Side-chain replacements in a nanobody against an EthD domain-containing protein

The target is a bacterial EthD domain-containing protein. The site combines a largely helical surface, which carries several glutamates, with strands that present arginines and hydrophobic side chains. All structures and binding outcomes here are computed predictions, and none has been measured in an assay.

Target sequence: MFKAIILLKKKEDVTPEQFKDWWINSHSPKAAKLPNIRKLCFNLVENEGEKAFDGVAEQWFDSQEDFENAYASEIGQMVAADSISNVLKRERLFVKEHDII

Starting nanobody: QVQLVESGGGLVQAGGSLRLSCAASGFTVDSANMAWFRRAPGKEREFVAAIRWSGGRTYYADSVKGRFTISRDHAKNTVSLQMNSLRPEDTAVYYCAASEDESFGFFIAGDMDYWGQGTRVTVSA

This is the structural model for those sequences.
Amino acid sequence: MFKAIILLKKKEDVTPEQFKDWWINSHSPKAAKLPNIRKLCFNLVENEGEKAFDGVAEQWFDSQEDFENAYASEIGQMVAADSISNVLKRERLFVKEHDII
Amino acid sequence: QVQLVESGGGLVQAGGSLRLSCAASGFTVDSANMAWFRRAPGKEREFVAAIRWSGGRTYYADSVKGRFTISRDHAKNTVSLQMNSLRPEDTAVYYCAASEDESFGFFIAGDMDYWGQGTRVTVSA
Repeated sequence: MFKAIILLKKKEDVTPEQFKDWWINSHSPKAAKLPNIRKLCFNLVENEGEKAFDGVAEQWFDSQEDFENAYASEIGQMVAADSISNVLKRERLFVKEHDII
Repeated sequence: QVQLVESGGGLVQAGGSLRLSCAASGFTVDSANMAWFRRAPGKEREFVAAIRWSGGRTYYADSVKGRFTISRDHAKNTVSLQMNSLRPEDTAVYYCAASEDESFGFFIAGDMDYWGQGTRVTVSA
């Protein structure tokens, strides 16, 4: 299993409702078509006040190679471009899961 | 000082072949992720091909799979792009790029640390 975390900060002129609508209703169907993705979860940040990020996406693939092949594809390039054009800031982390319970 | 210098561009008929070369200095090509991007007139740069420093795994844009091959030559410290079965839509300026970033996996221009000046490829009908 390979897991990527993508952190998104909405643009200043975008409301939380507008961000949610784009991310959940427009972006998520595109991201769900990434080749060989095994699981996809979008987490809306509910902290009150100013936040560093507004959304946290979790992506699971069988391998790092599968993740990279997905983003090399036409679909992957479109998904990345959609995210970049709609957010102020986009960060990514590659993580190893350690199940505690 | 890191420098990337592309060569091998030119005019070719559709169906023809060209081999682009990228000479690296200031680092070894096997110590960085290497990629080719291209920019057609009036368009943004788009991903073409990449080779990871660790393991040498290669990746290709869908539009060039089966026609283009990225490779590196440690002795010459170069990265090459063999372009076969060229089409008019392959006409672009081709750029060599390098990234030291471990998150090199989205194949976007913003992930690249170093860029060459570009070499022009024109494919006539």

Residues are numbered sequentially along each chain, not by an antibody scheme. In the starting binder's CDR2, R52 and Y59 engage target E68, and R57 pairs with target E65. Its CDR3 spans the helical surface and the strands, while framework residues F47 and D62 meet target A72 to E74. Each candidate is made from and compared with the baseline, the best design so far. Replacements are always in the binder.

E102D/I108L is predicted to reduce binding sharply. In the baseline, binder E102 only grazes target F94, and binder I108 rests against target I84. The candidate cannot be placed reliably on the target. Both changes are chemically conservative, and their effects cannot be separated.

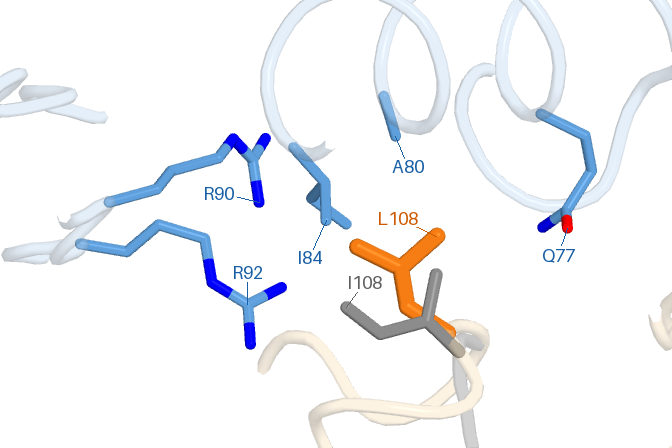
I108L is shown with the old side chain in gray, the new one in orange, and target Q77, A80, I84, R90 and R92 in blue. Dashes in these pictures mark polar contacts in a single prediction; the text follows the consensus of the predictions, so the two can differ.

Relative to the baseline, F107R makes the modelled interaction much weaker. The phenylalanine lies against target E68, Y71 and A72, and its backbone hydrogen-bonds to target Q77. Arginine yields no dependable pose despite the nearby glutamate, which suggests that this surface suits a nonpolar ring better than a flexible, charged chain.

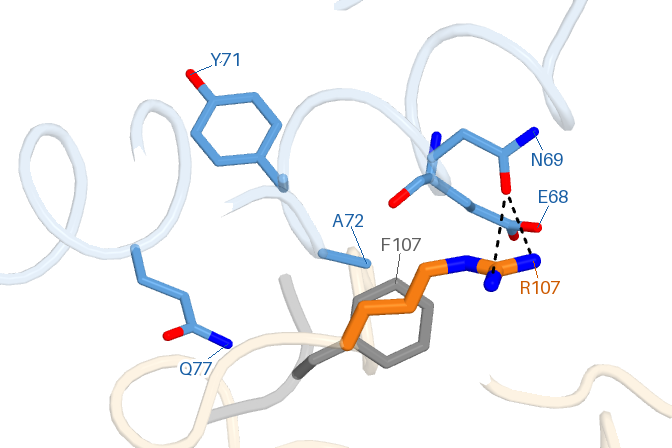
F107R is shown beside target E68, Y71, A72 and Q77.

With S103R, the computed interface is better than the baseline's. Serine touches target R92 and F94 and makes a backbone hydrogen bond to R92. Arginine keeps only the packing on R92 but adds a salt bridge to target E91, which may outweigh the cost of approaching R92's positive charge. S103R is carried forward.

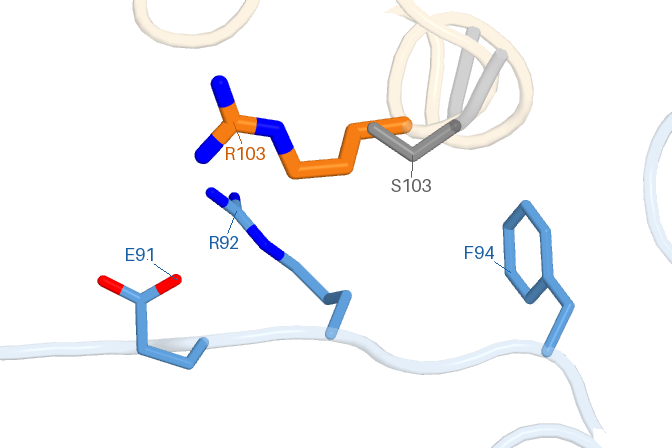
S103R is shown with target E91, R92 and F94.

For F104P, predicted binding deteriorates. Binder F104 has no persistent target contact, whereas proline meets target F2, Q64 and F94. Binder G105 and I108 also gain contacts with target E68 and A80, respectively. However, binder R103 loses its bridge to target E91 and its packing on R92, and binder F106 leaves target I6. Proline's constrained backbone may reshape the loop at a cost that the new contacts do not repay.

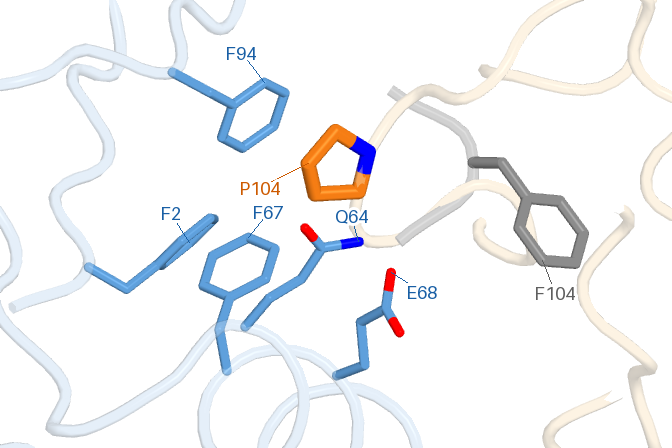
F104P is shown near target F2, Q64 and F94, with the old binder laid onto the new pose.

The D111L candidate is predicted to underperform the baseline by a wide margin. Aspartate forms a salt bridge with target R92. Leucine cannot supply that charge pairing, a likely reason why no reliable complex emerges.

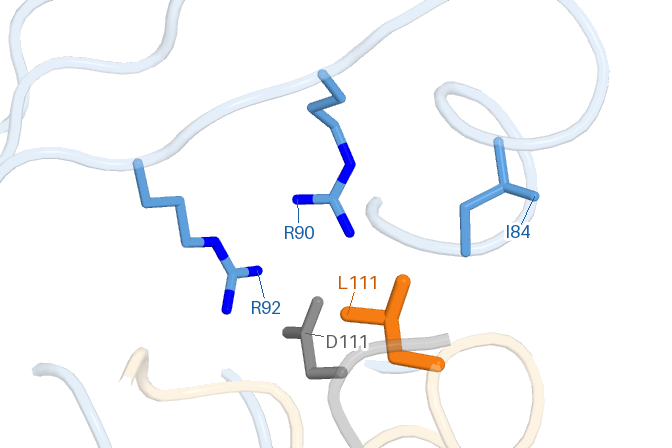
D111L is shown with target I84, R90 and R92.

After F107R, now in the S103R background, the binder is expected to hold the target far more loosely. The ring that lies against target E68, Y71 and A72 is removed, and the pose is again uncertain.

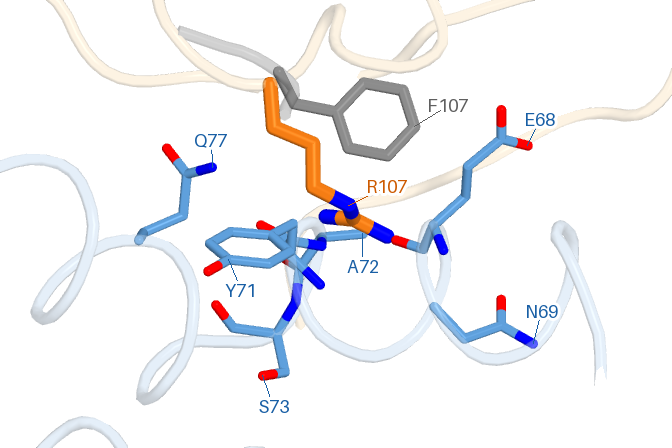
F107R is shown near target E68, Y71 and A72, with the variant laid onto the earlier design's pose.

In this binder, D111P greatly reduces predicted binding. Proline removes the carboxylate that pairs with target R92, and no clear binding mode remains. Backbone strain may contribute, but the similar result with leucine points to the lost charge as the shared cause.

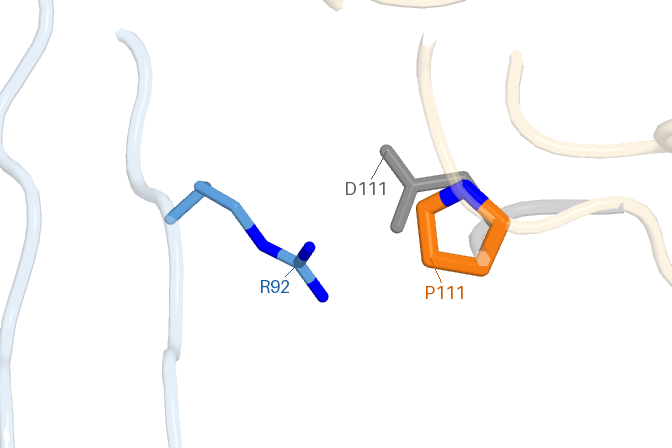
D111P is shown beside target R92, with the variant laid onto the earlier design's pose.

Y59F/F107Y makes the modelled interaction much weaker than the baseline's. Binder Y59 contacts target E68 and N69 and hydrogen-bonds to E68, and phenylalanine lacks its hydroxyl. The second replacement adds a hydroxyl to the ring lying against target E68, Y71 and A72. The candidate has no trustworthy pose, and this comparison cannot apportion the loss.

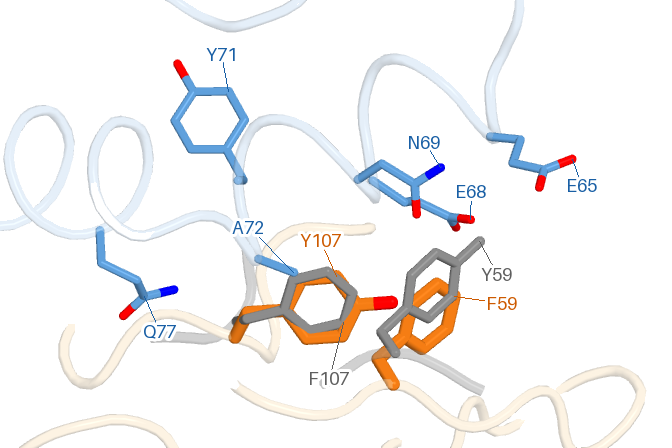
Y59F/F107Y is shown with target E68, N69, Y71 and A72.

With F107T, the computed interface is far worse. Threonine retains the contact with target A72 and the backbone bond to Q77, and it hydrogen-bonds to target E68, but it does not reach target Y71. Binder R52 and Y59 also lose their salt bridge and hydrogen bond to E68. New contacts elsewhere, with target Q64, E68 and A80, apparently cannot offset the missing ring and the disturbed polar network.

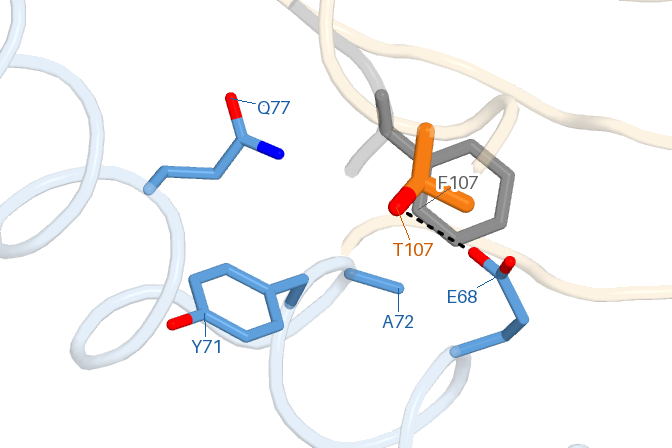
F107T is shown with target E68, Y71, A72 and Q77.

For F106D, predicted binding deteriorates steeply. The baseline phenylalanine sits among target I6, F67, Y71, R90, R92 and F94. Aspartate forms salt bridges with both arginines but gives up the hydrophobic I6, F67 and F94. Binder R103 also stops packing against target R92, and binder F107 loses its backbone bond to target Q77. Filling this pocket appears to matter more than matching its charges.

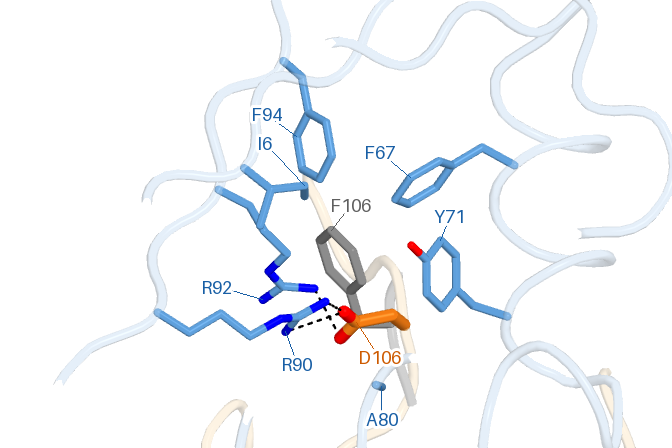
F106D is shown among target I6, F67, Y71, R90, R92 and F94.

The R52S candidate is predicted to fall far short of the baseline. Arginine lies against target E68 and forms a salt bridge with it. Serine is short and neutral, and the lack of a reliable pose is consistent with a need for positive charge within reach of that glutamate.

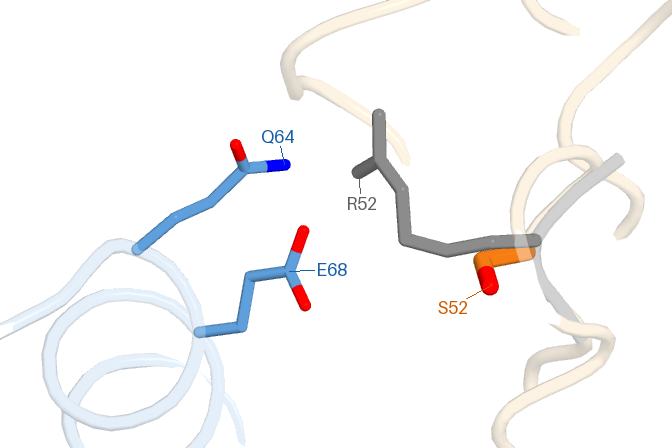
R52S is shown with target Q64 and E68.

After I108W, the binder is expected to hold on much more loosely. Isoleucine makes a compact hydrophobic contact with target I84. With tryptophan the binder cannot be placed with confidence, possibly because the indole is too bulky for the space.

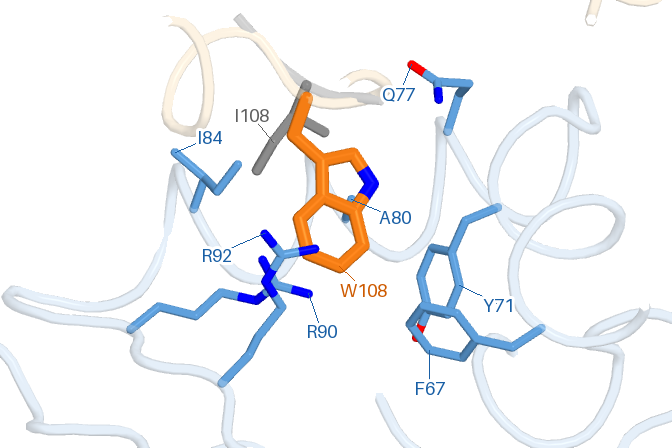
I108W is shown near target Y71, Q77, A80 and I84.

R103F reduces predicted binding. Phenylalanine trades the arginine's contacts with target E91 and R92 for packing against target F94. Meanwhile, binder F106 loses its own contact with F94, and binder R52 no longer packs against target E68. The lost salt bridge and competition between the two binder rings may both contribute.

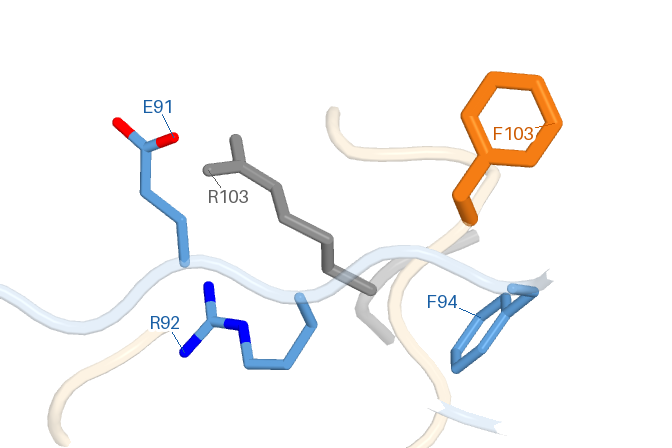
R103F is shown with target E91, R92 and F94.

Relative to the baseline, R103E makes the modelled interaction weaker. Glutamate touches target F94, but it cannot keep the bridge to target E91 and forms none with target R92. The reversed charge thus seems to find no useful partner.

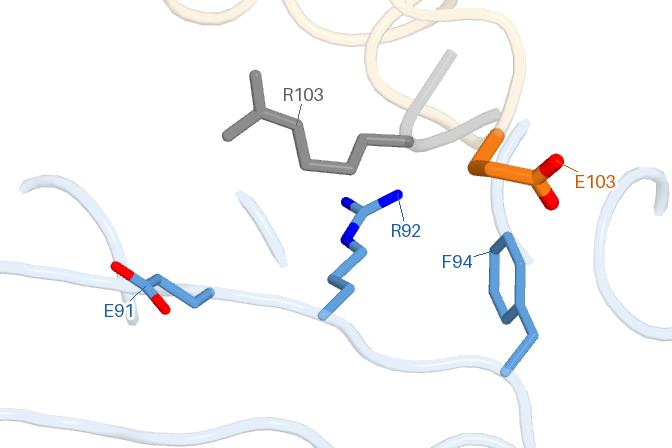
R103E is shown with target E91, R92 and F94.

With F106Y, the computed interface is better than the baseline's. Tyrosine preserves the packing against target I6, F67, Y71, R92 and F94 and the backbone bond to Q77, while the contact with target R90 drops out. No new hydrogen bond appears, so the contacts do not explain the gain. F106Y joins S103R in the baseline.

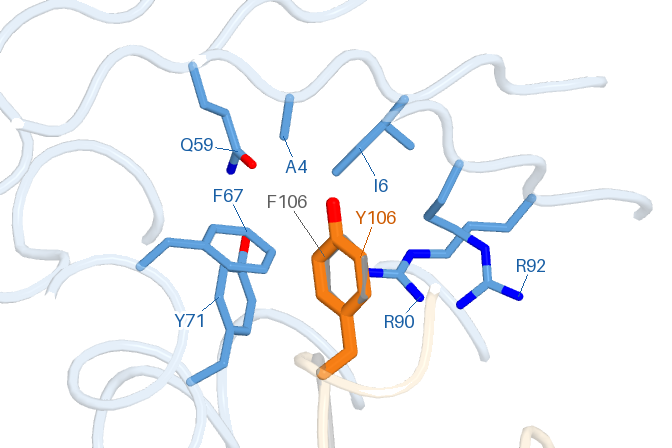
F106Y is shown among target A4, I6, Q59, F67, Y71, R90 and R92.

For R52K/R103L, predicted binding improves. Lysine keeps the salt bridge to target E68, although without arginine's packing. In this baseline, binder R103 touches target R92 but no longer bridges to target E91, so exchanging it for a leucine against target F94 may sacrifice little. Neither replacement can be credited alone, and both are carried forward.

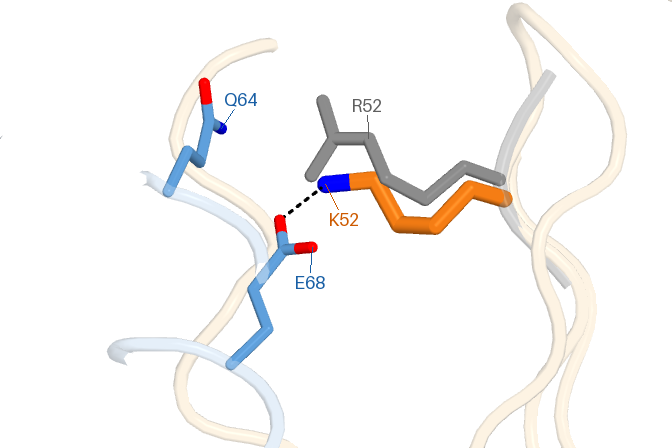
R52K is shown with target Q64 and E68.

In this new background, F104P is predicted to underperform the baseline by a large margin. Binder F104 only brushes target E68, while proline contacts target F2, Q64, F67 and F94. These added contacts do not account for the loss, and an unfavorable constraint on the loop is again plausible.

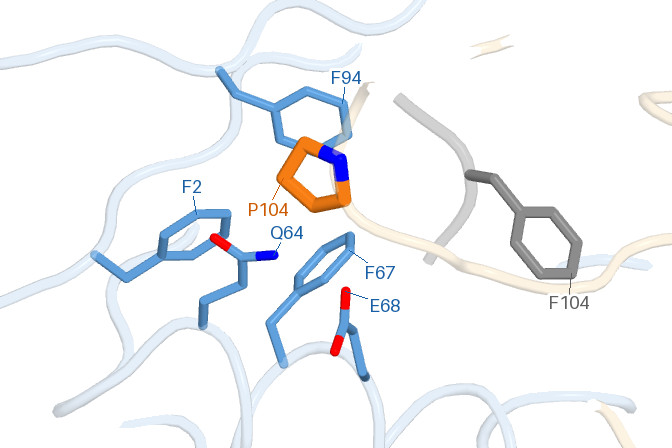
F104P is shown near target F2, Q64, F67 and F94, with the old binder laid onto the new pose.

After F107Y alone, the binder is expected to hold the target far more loosely. The baseline phenylalanine rests on target E68 and A72, with its backbone bonded to target Q77, whereas tyrosine gives no dependable pose. The added hydroxyl is enough to cause this in the present background, perhaps because it lacks room or a polar partner.

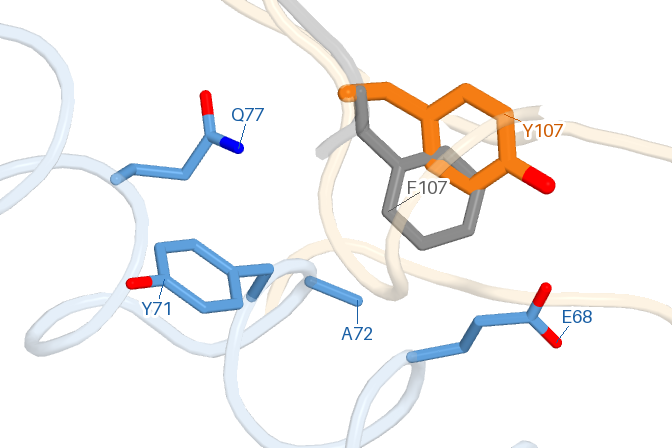
F107Y is shown near target E68, Y71, A72 and Q77, with the variant laid onto the earlier design's pose.

R57H/Y59H strongly reduces predicted binding. Binder R57 lies against target E65 in a salt bridge, while the shorter, mostly neutral histidine makes no lasting contact. Binder H59 hydrogen-bonds to target E68 and N69 but loses tyrosine's packing on N69. The broken bridge is a plausible cause, though neither change is isolated.

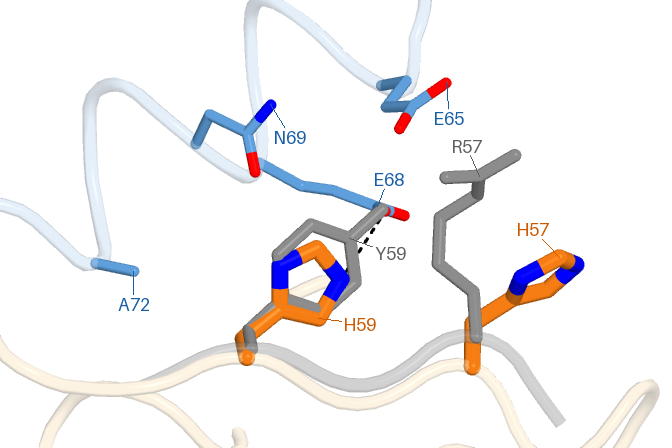
R57H/Y59H is shown with target E65, E68, N69 and A72.

The best design overall is R52K/S103L/F106Y relative to the start, and it is predicted to bind far better, with a confidently modelled interface.

Final nanobody: QVQLVESGGGLVQAGGSLRLSCAASGFTVDSANMAWFRRAPGKEREFVAAIKWSGGRTYYADSVKGRFTISRDHAKNTVSLQMNSLRPEDTAVYYCAASEDELFGYFIAGDMDYWGQGTRVTVSA

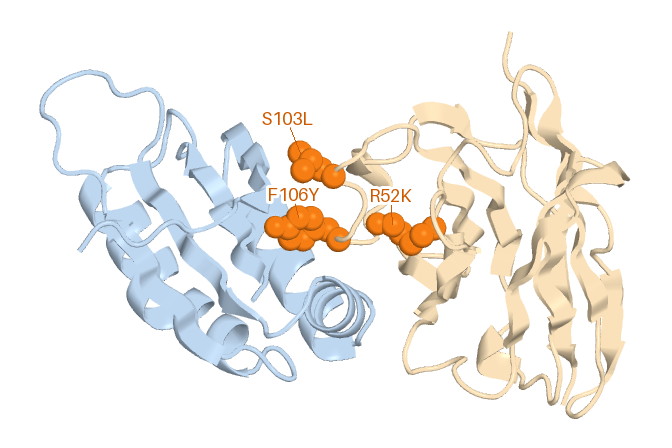
The final complex is shown with the target in pale blue, the binder in pale orange, and the side chains that differ from the start as orange spheres.

The predictions favor a binder with two aromatic residues in CDR3, supported by complementary charges. Binder position 106 prefers tyrosine, ahead of phenylalanine, against target F67, Y71 and R92. Position 107 prefers phenylalanine against target E68 and A72, and both positions bond to target Q77 through the backbone. Around them, the favored binder residues are isoleucine at 108 against target I84, aspartate at 111 for target R92, and lysine or arginine at 52 for target E68. Binder R57 facing target E65, binder Y59 facing target E68 and N69, and binder L103 against target F94 are supported only by paired replacements.

The predictions disfavor arginine, threonine or even tyrosine at binder position 107, aspartate at 106, tryptophan at 108, proline at 104, and loss of the charge at 52 or 111. At 103, serine, phenylalanine and glutamate each rank below arginine. New contacts, even salt bridges, are not expected to compensate for losing either ring at 106 or 107.